Q: A tyrosine on one strand of the mycobacterial lipoprotein LppJ touches all three CDR loops of a designed nanobody. What surrounds it?

The target is: MFPHRHDSGHSANPLSDEQAEAQVVDAAKQISQLVSLPDVYGGFAFQSCNDQGVPPYRGAVEMSFRLPLDDRKGYPAEVDPDAFFDQIAATMVAHGWADGPPPGLHPNGRVINSNGVMAIMSWGPSPGWSRIQLYGECRNLTDHRGDGKTSWKKITDQLHKG

The starting nanobody is: QVQLVESGGGLVQAGGSLRLSCAASGFTVSDYSMHWYRQAPGKEREWVAAISRGEGRTHYADSVKGRFTISRDNAKNTVYLQMNSLKPEDTAVYYCNVYDLDSSSGFVEYWGQGTQVTVSS

Folding the sequences together gives this model.
């Protein structure tokens, strides 16, 4: 009988800065590539998981994009973003993501999750823009208050590789 | 620091042409998707055209396709909207737009102040 390694206390191991970043950036890359978001923009920052701004932190990605462009007649100001979010969700679920939020969470928007990453799709701040916010696990213990890593950095070029 | 300044609007008869300019500062226009929007009195702002970052693929609303051309001049850091075969329904204030990541605030949309286009019948 094999021991239950994940039951032996492995659930709380810290993520390094690189692991916490990769957790959400790799998820964002997967979404961008599988859904073919050609004009997607991305930002990454660490976010404190508390209102005091101290550890633990999670990785955060914001993806911003316009709804489908030149493969269709007319610009997608006429496209229902909620229907497009359902298409994104169906695509990602077909590739191993779970539909809906993790248990106990009720964010506003269309939600999917995978491997400790929650992705929330919603209308953007301006007409014709939409966003996907990705949040990782609260397992990064580095104190980021003085290193500039809670400021957003561009990851747009990473989202187009592939 | 990001600034967009539109120019080139005016009064023109139906069937005529105008070229709008959007001079940008604080960023490089070829690094971003640049957009034109318009707003007629009493109506919501509507999207007109876009030029994608990098290679500059262009996209148009159905109402202007075949009549309007978006382009850019990277040396002048300027985006253009060439408007041909103008119709009275093209009468609007035309706005240039960019969507950029601010290190403090996340994604922020920047707009110019607009330039008026009036097409008389």
């Amino acid at each position: 009988m094999f021991p239950h390694r994940h039951d032996s206390g492995h659930s709380a191991n810290p993520l390094s800065d690189e692991q916490a970043e990769a957790q959400v950036v790799d998820a964002a890359k997967q979404i961008s590539q599988l859904v073919s978001l050609p004009d997607v923009y991305g930002g990454f920052a660490f976010q404190s998981c508390n209102d005091q701004g101290v550890p633990p932190y999670r990785g955060a990605v914001e993806m911003s994009f316009r709804l489908p462009l030149d493969d269709r007649k007319g610009y997608p100001a006429e496209v229902d973003p909620d229907a497009f979010f359902d298409q994104i969700a169906a695509t990602m679920v077909a590739h191993g993501w779970a539909d809906g939020p993790p248990p106990g969470l009720h964010p506003n928007g269309r939600v999917i999750n995978s491997n400790g990453v929650m992705a929330i799709m919603s209308w953007g701040p301006s007409p014709g823009w939409s966003r996907i916010q990705l949040y990782g696990e609260c397992r990064n213990l580095t104190d980021h208050r003085g290193d500039g890593k809670t400021s957003w950095k561009k990851i747009t070029d990473q989202l187009h590789k592939g | 620091q990001v600034q967009l300044v539109e120019s080139g609007g005016g009064l023109v008869q139906a069937g005529g042409s105008l070229r709008l300019s959007c001079a940008a500062s604080g960023f490089t226009v070829s690094d971003y998707s640049m957009h034109w929007y318009r707003q007629a009195p009493g109506k919501e702002r509507e999207w007109v055209a876009a030029i994608s970052r990098g290679e500059g693929r262009t996209h148009y609303a159905d109402s202007v396709k075949g009549r309007f051309t978006i382009s850019r001049d990277n040396a002048k850091n300027t985006v253009y909207l060439q408007m041909n075969s103008l119709k009275p329904e093209d009468t609007a204030v035309y706005y240039c737009n960019v969507y950029d990541l601010d290190s403090s605030s996340g994604f922020v949309e920047y707009w110019g102040q607009g330039t008026q286009v009036t097409v008389s019948s």

A: The structures and binding changes here are all computed, not measured, and numbering runs sequentially along each chain, with no antibody scheme. That tyrosine, Y41, meets the binder's S33, R53 and F107. Nearby, binder L101 lies against target G43 and the W152 to K154 loop, while binder D100 forms a salt bridge with K154.

Q: Does S33->N/L101->D/D102->P undermine what the starting design does well?

A: Yes, severely, in the prediction. S33 in CDR1 has a backbone hydrogen bond to target Y41. In CDR3, L101 rests on target G43, W152, K153 and K154, and D102 grazes W152. The variant has no reliable placement. Putting a charge where leucine packs is a plausible cost, but the mutations cannot be separated. The start remains the working design.

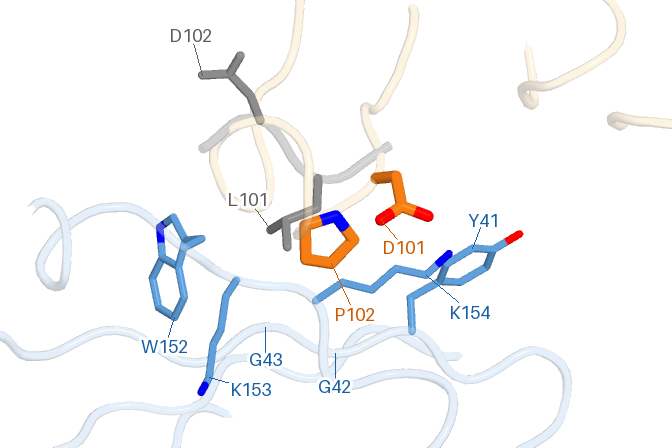
L101->D/D102->P, with old side chains in gray and new in orange, near target Y41, G43, W152 and K154 in blue. Throughout, dashed lines are the polar contacts of just the one model drawn; a bond that most other predictions lack is treated as absent in the text.

Q: Does F107->L render the nanobody less effective at binding?

A: Yes, it is predicted to be far less effective. The CDR3 phenylalanine covers target Y41, G42, E62 and S64, and with leucine no convincing complex emerges. A flat ring probably suits this strand surface better than a smaller, branched side chain. F107 stays.

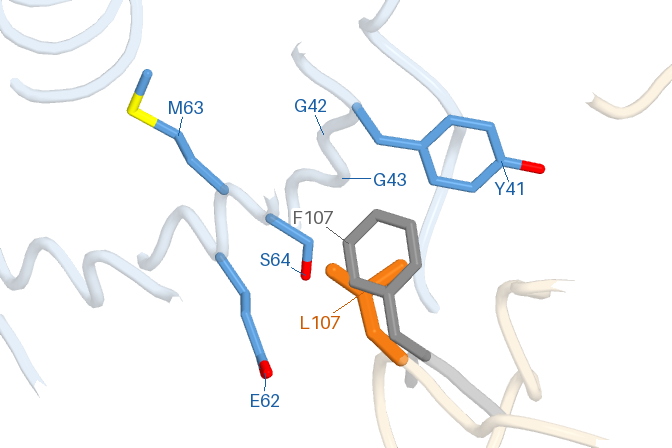
F107->L beside target Y41, G42, E62 and S64.

Q: Which word fits binding after L101->G, stronger or weaker?

A: Much weaker, as modelled. Glycine removes the side chain lying against target G43 and the W152 loop, and the binder's placement becomes uncertain. This suggests that nonpolar bulk is needed here, though glycine may also loosen CDR3. The mutation is dropped.

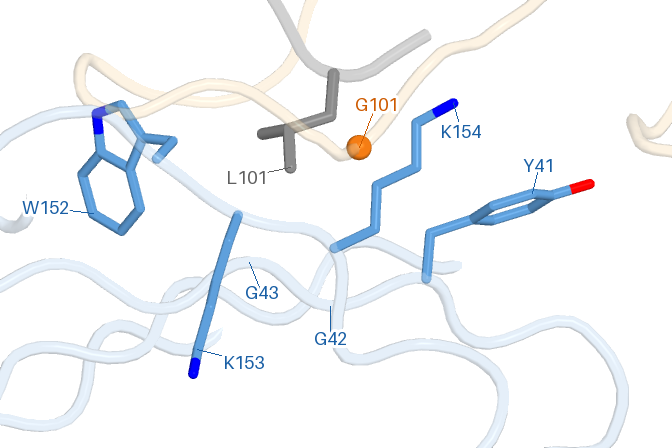
L101->G, laid onto the earlier design's pose, near target G43, W152, K153 and K154.

Q: Would Y32->N/R53->M/L101->W be a stronger or a weaker candidate?

A: Far stronger, the prediction suggests, and it becomes the working design. In CDR1, N32 rests on target Y41, whereas Y32 hydrogen-bonds to K154. In CDR2, M53 keeps arginine's contact with target Y41, adds D39, T156 and H160, and makes a backbone hydrogen bond to D39. In CDR3, W101 keeps target G43, W152 and K154, leaves K153, and extends to Y41, G42 and E62, hydrogen-bonding to the G42 backbone.

Glycines leave their backbone exposed, which may suit a broad ring carrying a hydrogen-bond donor. But no single mutation can take the credit, and the pose also shifts: binder Y99 gains hydrogen bonds to target Y41 and W129, and F107 trades target G42 for W129.

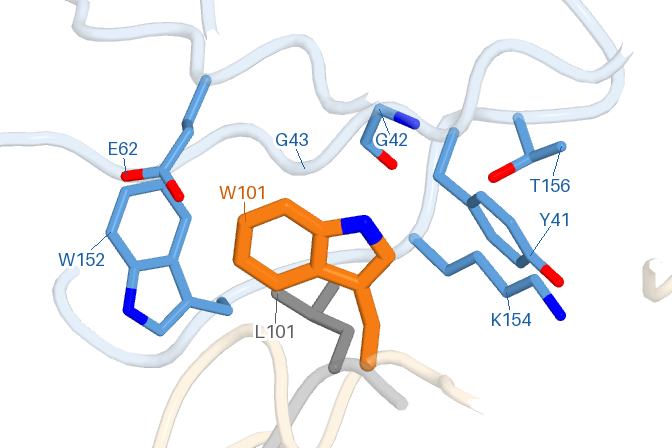
L101->W among target Y41, G42, G43, E62, W152 and K154.

Q: Does H35->D/M53->Y/F107->Y undermine that working design?

A: Yes, predicted binding falls. D35 in CDR1 turns a faint contact with target R66 into a salt bridge. Y53 hydrogen-bonds to target H160 and the V40 backbone but loses the bond to D39, and Y107 leaves target S64 and W129 for G42, K154 and T156. As the pose shifts, binder D100 loses its salt bridge to K154, and W101 its bond to G42. Those losses may outweigh the new polar contacts. None of these mutations is kept.

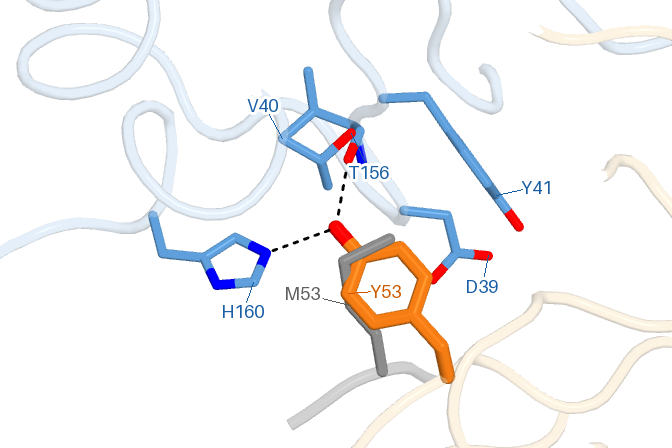
M53->Y beside target D39, V40, Y41 and H160.

Q: Does M53->A make the binder less effective?

A: Yes, less effective in the model. Alanine makes no lasting contact, giving up methionine's hold on target D39, Y41, T156 and H160, and binder Y99 loses its backbone bond to Y41. A methyl group seems too short to span this patch, so M53 stays.

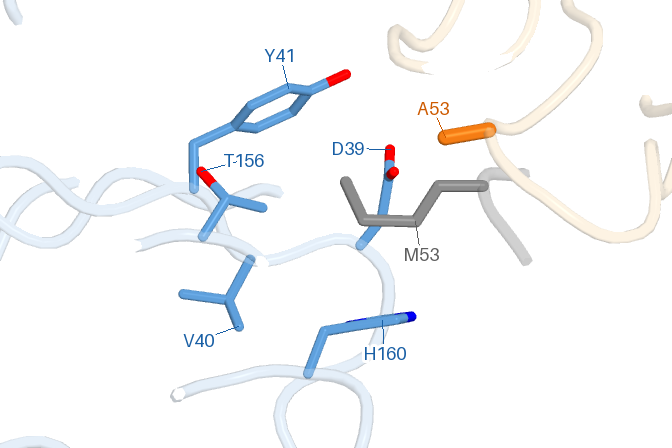
M53->A with target D39, Y41, T156 and H160.

Q: Stronger or weaker: which describes S33->A?

A: Stronger, by prediction, and it joins the working design. Either CDR1 residue touches target D39 and bonds to Y41 through the backbone, so the hydroxyl appears dispensable. The contacts do not explain the gain, since the only change is a lost backbone bond between binder Y99 and Y41. Alanine may simply be easier to shield from water.

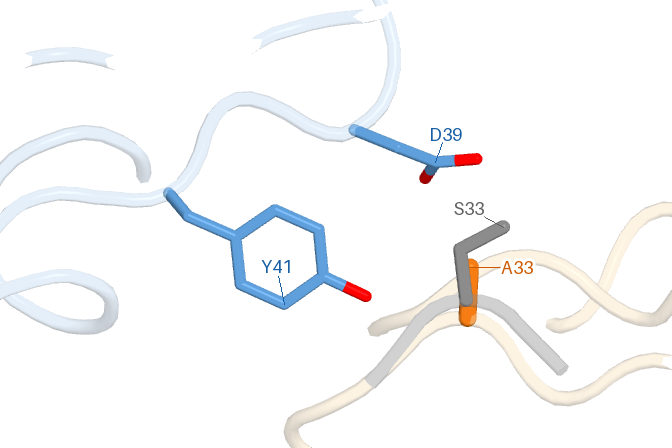
S33->A next to target D39 and Y41.

Q: Would S30->R give a stronger or a weaker candidate?

A: Neither; its computed binding is about equal. This CDR1 position has no persistent target contact with either side chain. Elsewhere, binder H35 picks up target Y75 and Y99 regains its bond to Y41, with no evident benefit. S30 stays.

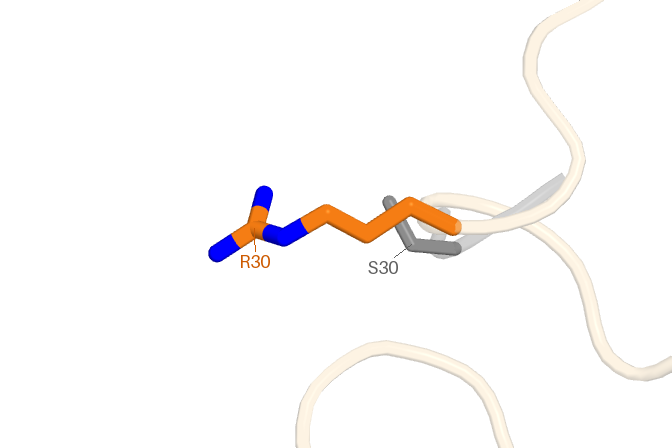
S30->R, with no target residue close enough to draw.

Q: Does D31->S undermine what the working design does well?

A: No, it is predicted to build on it. D31 in CDR1 puts a negative charge close to target D157, whereas serine hydrogen-bonds to that aspartate. Exchanging repulsion for a small, neutral donor is the likely reason. S31 is carried forward.

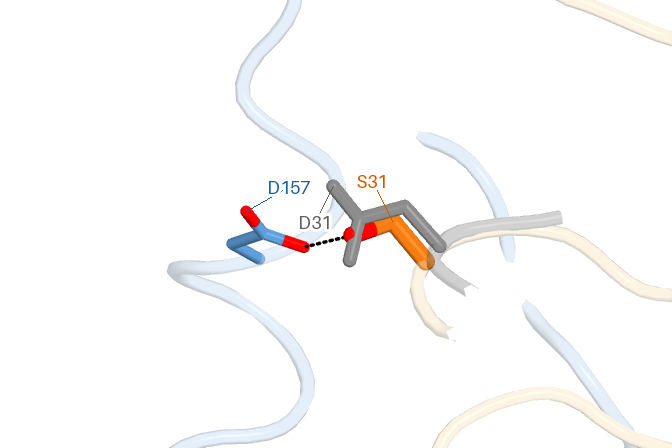
D31->S near target D157.

Q: Is the binder less effective with S104->I?

A: No, it is expected to be about equally effective. The CDR3 serine has no stable partner on the target, and isoleucine only brushes target W152. Extra hydrophobic surface presumably earns little unless it is buried. S104 stays.

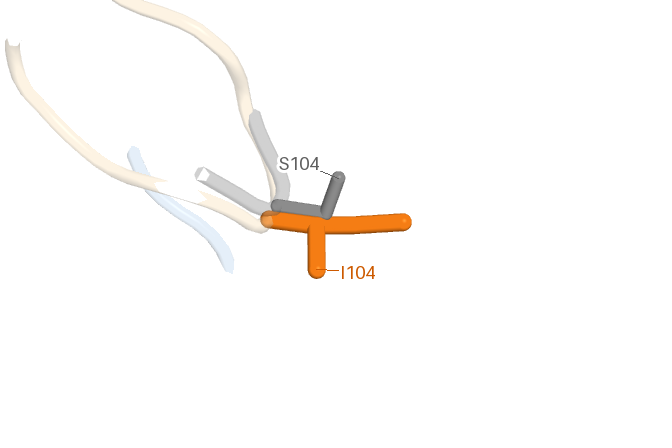
S104->I, with no target residue near enough to be shown.

Q: Which word fits A33->F/M53->W/W101->F, stronger or weaker?

A: Far weaker, as computed. In the working design, A33 and M53 both sit against target D39 and bond to it or to Y41 through the backbone, while W101 bonds to G42. The variant has no dependable pose. Large rings at 33 and 53 may crowd the site, and phenylalanine lacks tryptophan's donor, but this step cannot apportion the loss. It is discarded.

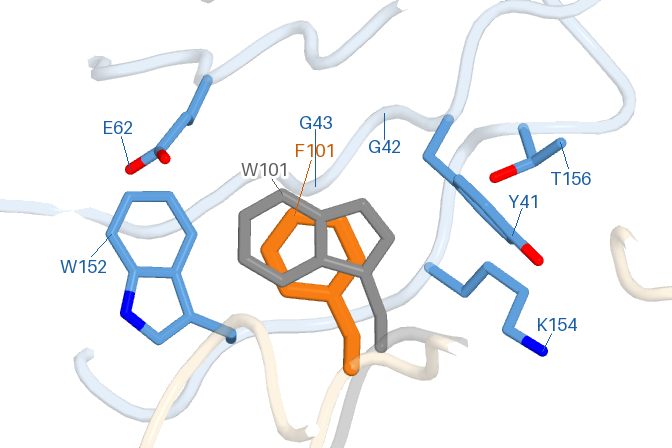
W101->F among target G42, G43, E62, W152 and K154.

Q: Would N32->Y, restoring the original residue, be a stronger or a weaker candidate?

A: A much weaker one, the model suggests. Tyrosine still touches target Y41 and regains its hydrogen bond to K154, and binder W47, S52 and Y99 add contacts too, so the contacts do not account for the drop. The reversal does show that asparagine is favored in this background, and N32 stays.

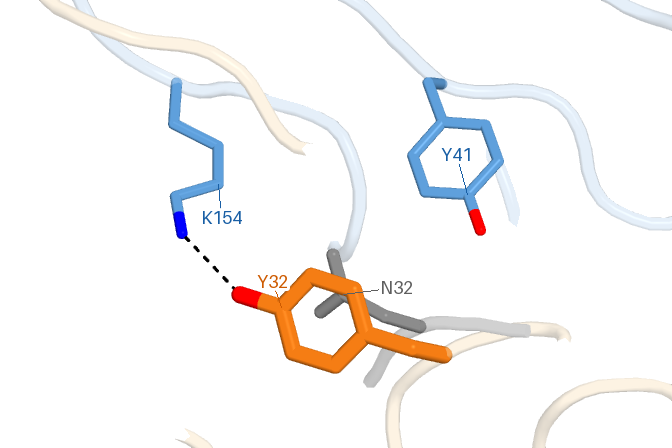
N32->Y with target Y41 and K154.

Q: Does S31->N/H59->Y/S103->M undermine the working design?

A: Yes, the predicted loss is large. N31 lacks serine's hydrogen bond to target D157 and only skims the surface. Y59 in CDR2 reaches target L69 and D71, where histidine has no firm contact, and M103 in CDR3 keeps the backbone pairing with target W152. The lost D157 bond may contribute, though it is not isolated here. All three mutations are dropped.

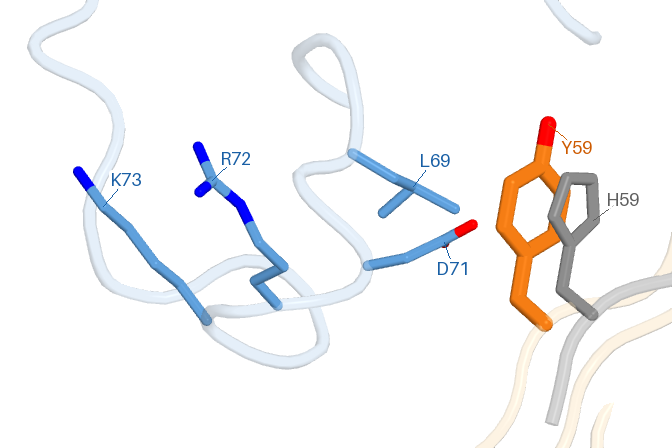
H59->Y near target L69, D71, R72 and K73.

Q: Does F27->Y render the binder less effective?

A: Yes, far less, by prediction. This CDR1 ring hardly meets the target, grazing K154 before and Y41 after. Although some contacts appear elsewhere, binder N32 comes off Y41 and W101 loses its bond to the G42 backbone. The added hydroxyl may act indirectly, by changing how CDR1 sits. F27 stays.

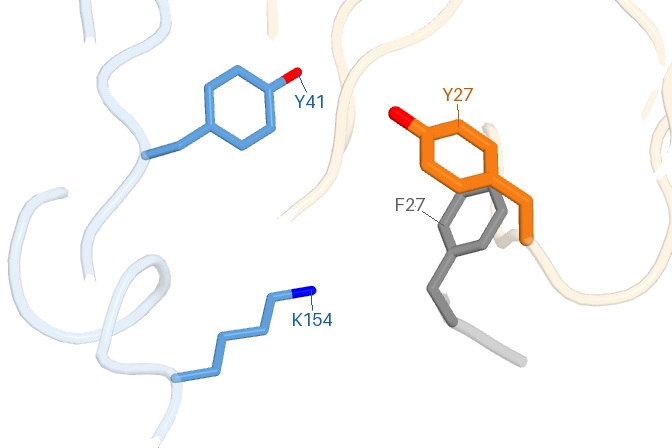
F27->Y with target Y41 and K154.

Q: And for N32->F, is the word stronger or weaker?

A: Much weaker, as modelled. Asparagine lies against target Y41, while the phenylalanine variant cannot be placed with confidence. Since tyrosine also fares poorly, an aromatic ring at this CDR1 position seems ill suited to the working design, with or without a hydroxyl. N32 stays.

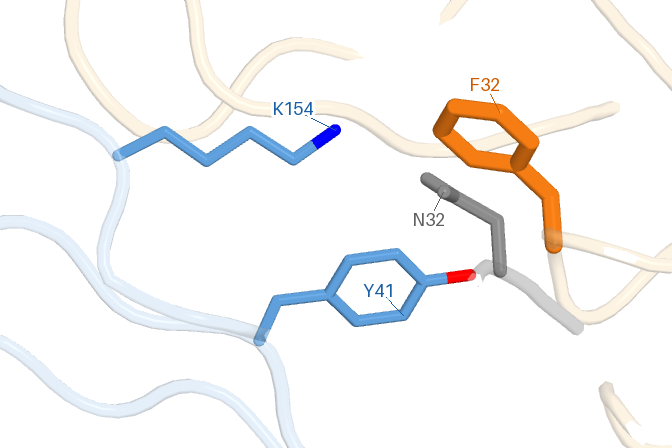
N32->F beside target Y41 and K154.

Q: Which design comes out best overall?

A: The one carrying D31->S/Y32->N/S33->A/R53->M/L101->W. It is predicted to bind far better than the start, with a confidently modelled interface.

Its sequence is: QVQLVESGGGLVQAGGSLRLSCAASGFTVSSNAMHWYRQAPGKEREWVAAISMGEGRTHYADSVKGRFTISRDNAKNTVYLQMNSLKPEDTAVYYCNVYDWDSSSGFVEYWGQGTQVTVSS

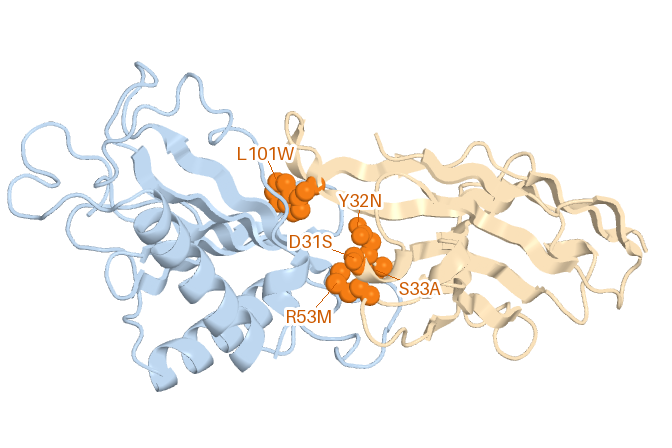
The whole final complex, with the target pale blue, the binder pale orange and side chains that differ from the start as orange spheres.

Q: So what does LppJ want from a binder?

A: The predictions favor aromatic cover from CDR3: W101 over target G42, G43 and W152, F107 on Y41, S64 and W129, and Y99 against R66 and W129. Beside them, binder D100 pairs with target K154, and S103 joins W152 backbone to backbone. In CDR2 they favor a long, flexible, uncharged methionine at 53, reaching from target D39 to H160. In CDR1 they favor small residues: serine at 31 to bond with target D157, asparagine at 32 on Y41, and alanine at 33 beside D39.

They disfavor a negative charge facing D157, an aromatic ring at binder position 32, tyrosine at 27, and cutting back the side chains at 53, 101 or 107. Larger residues at 30 and 104 bring no predicted gain, and new contacts are no assurance of improvement, especially when they come at the cost of W101's bond to the target's G42 backbone.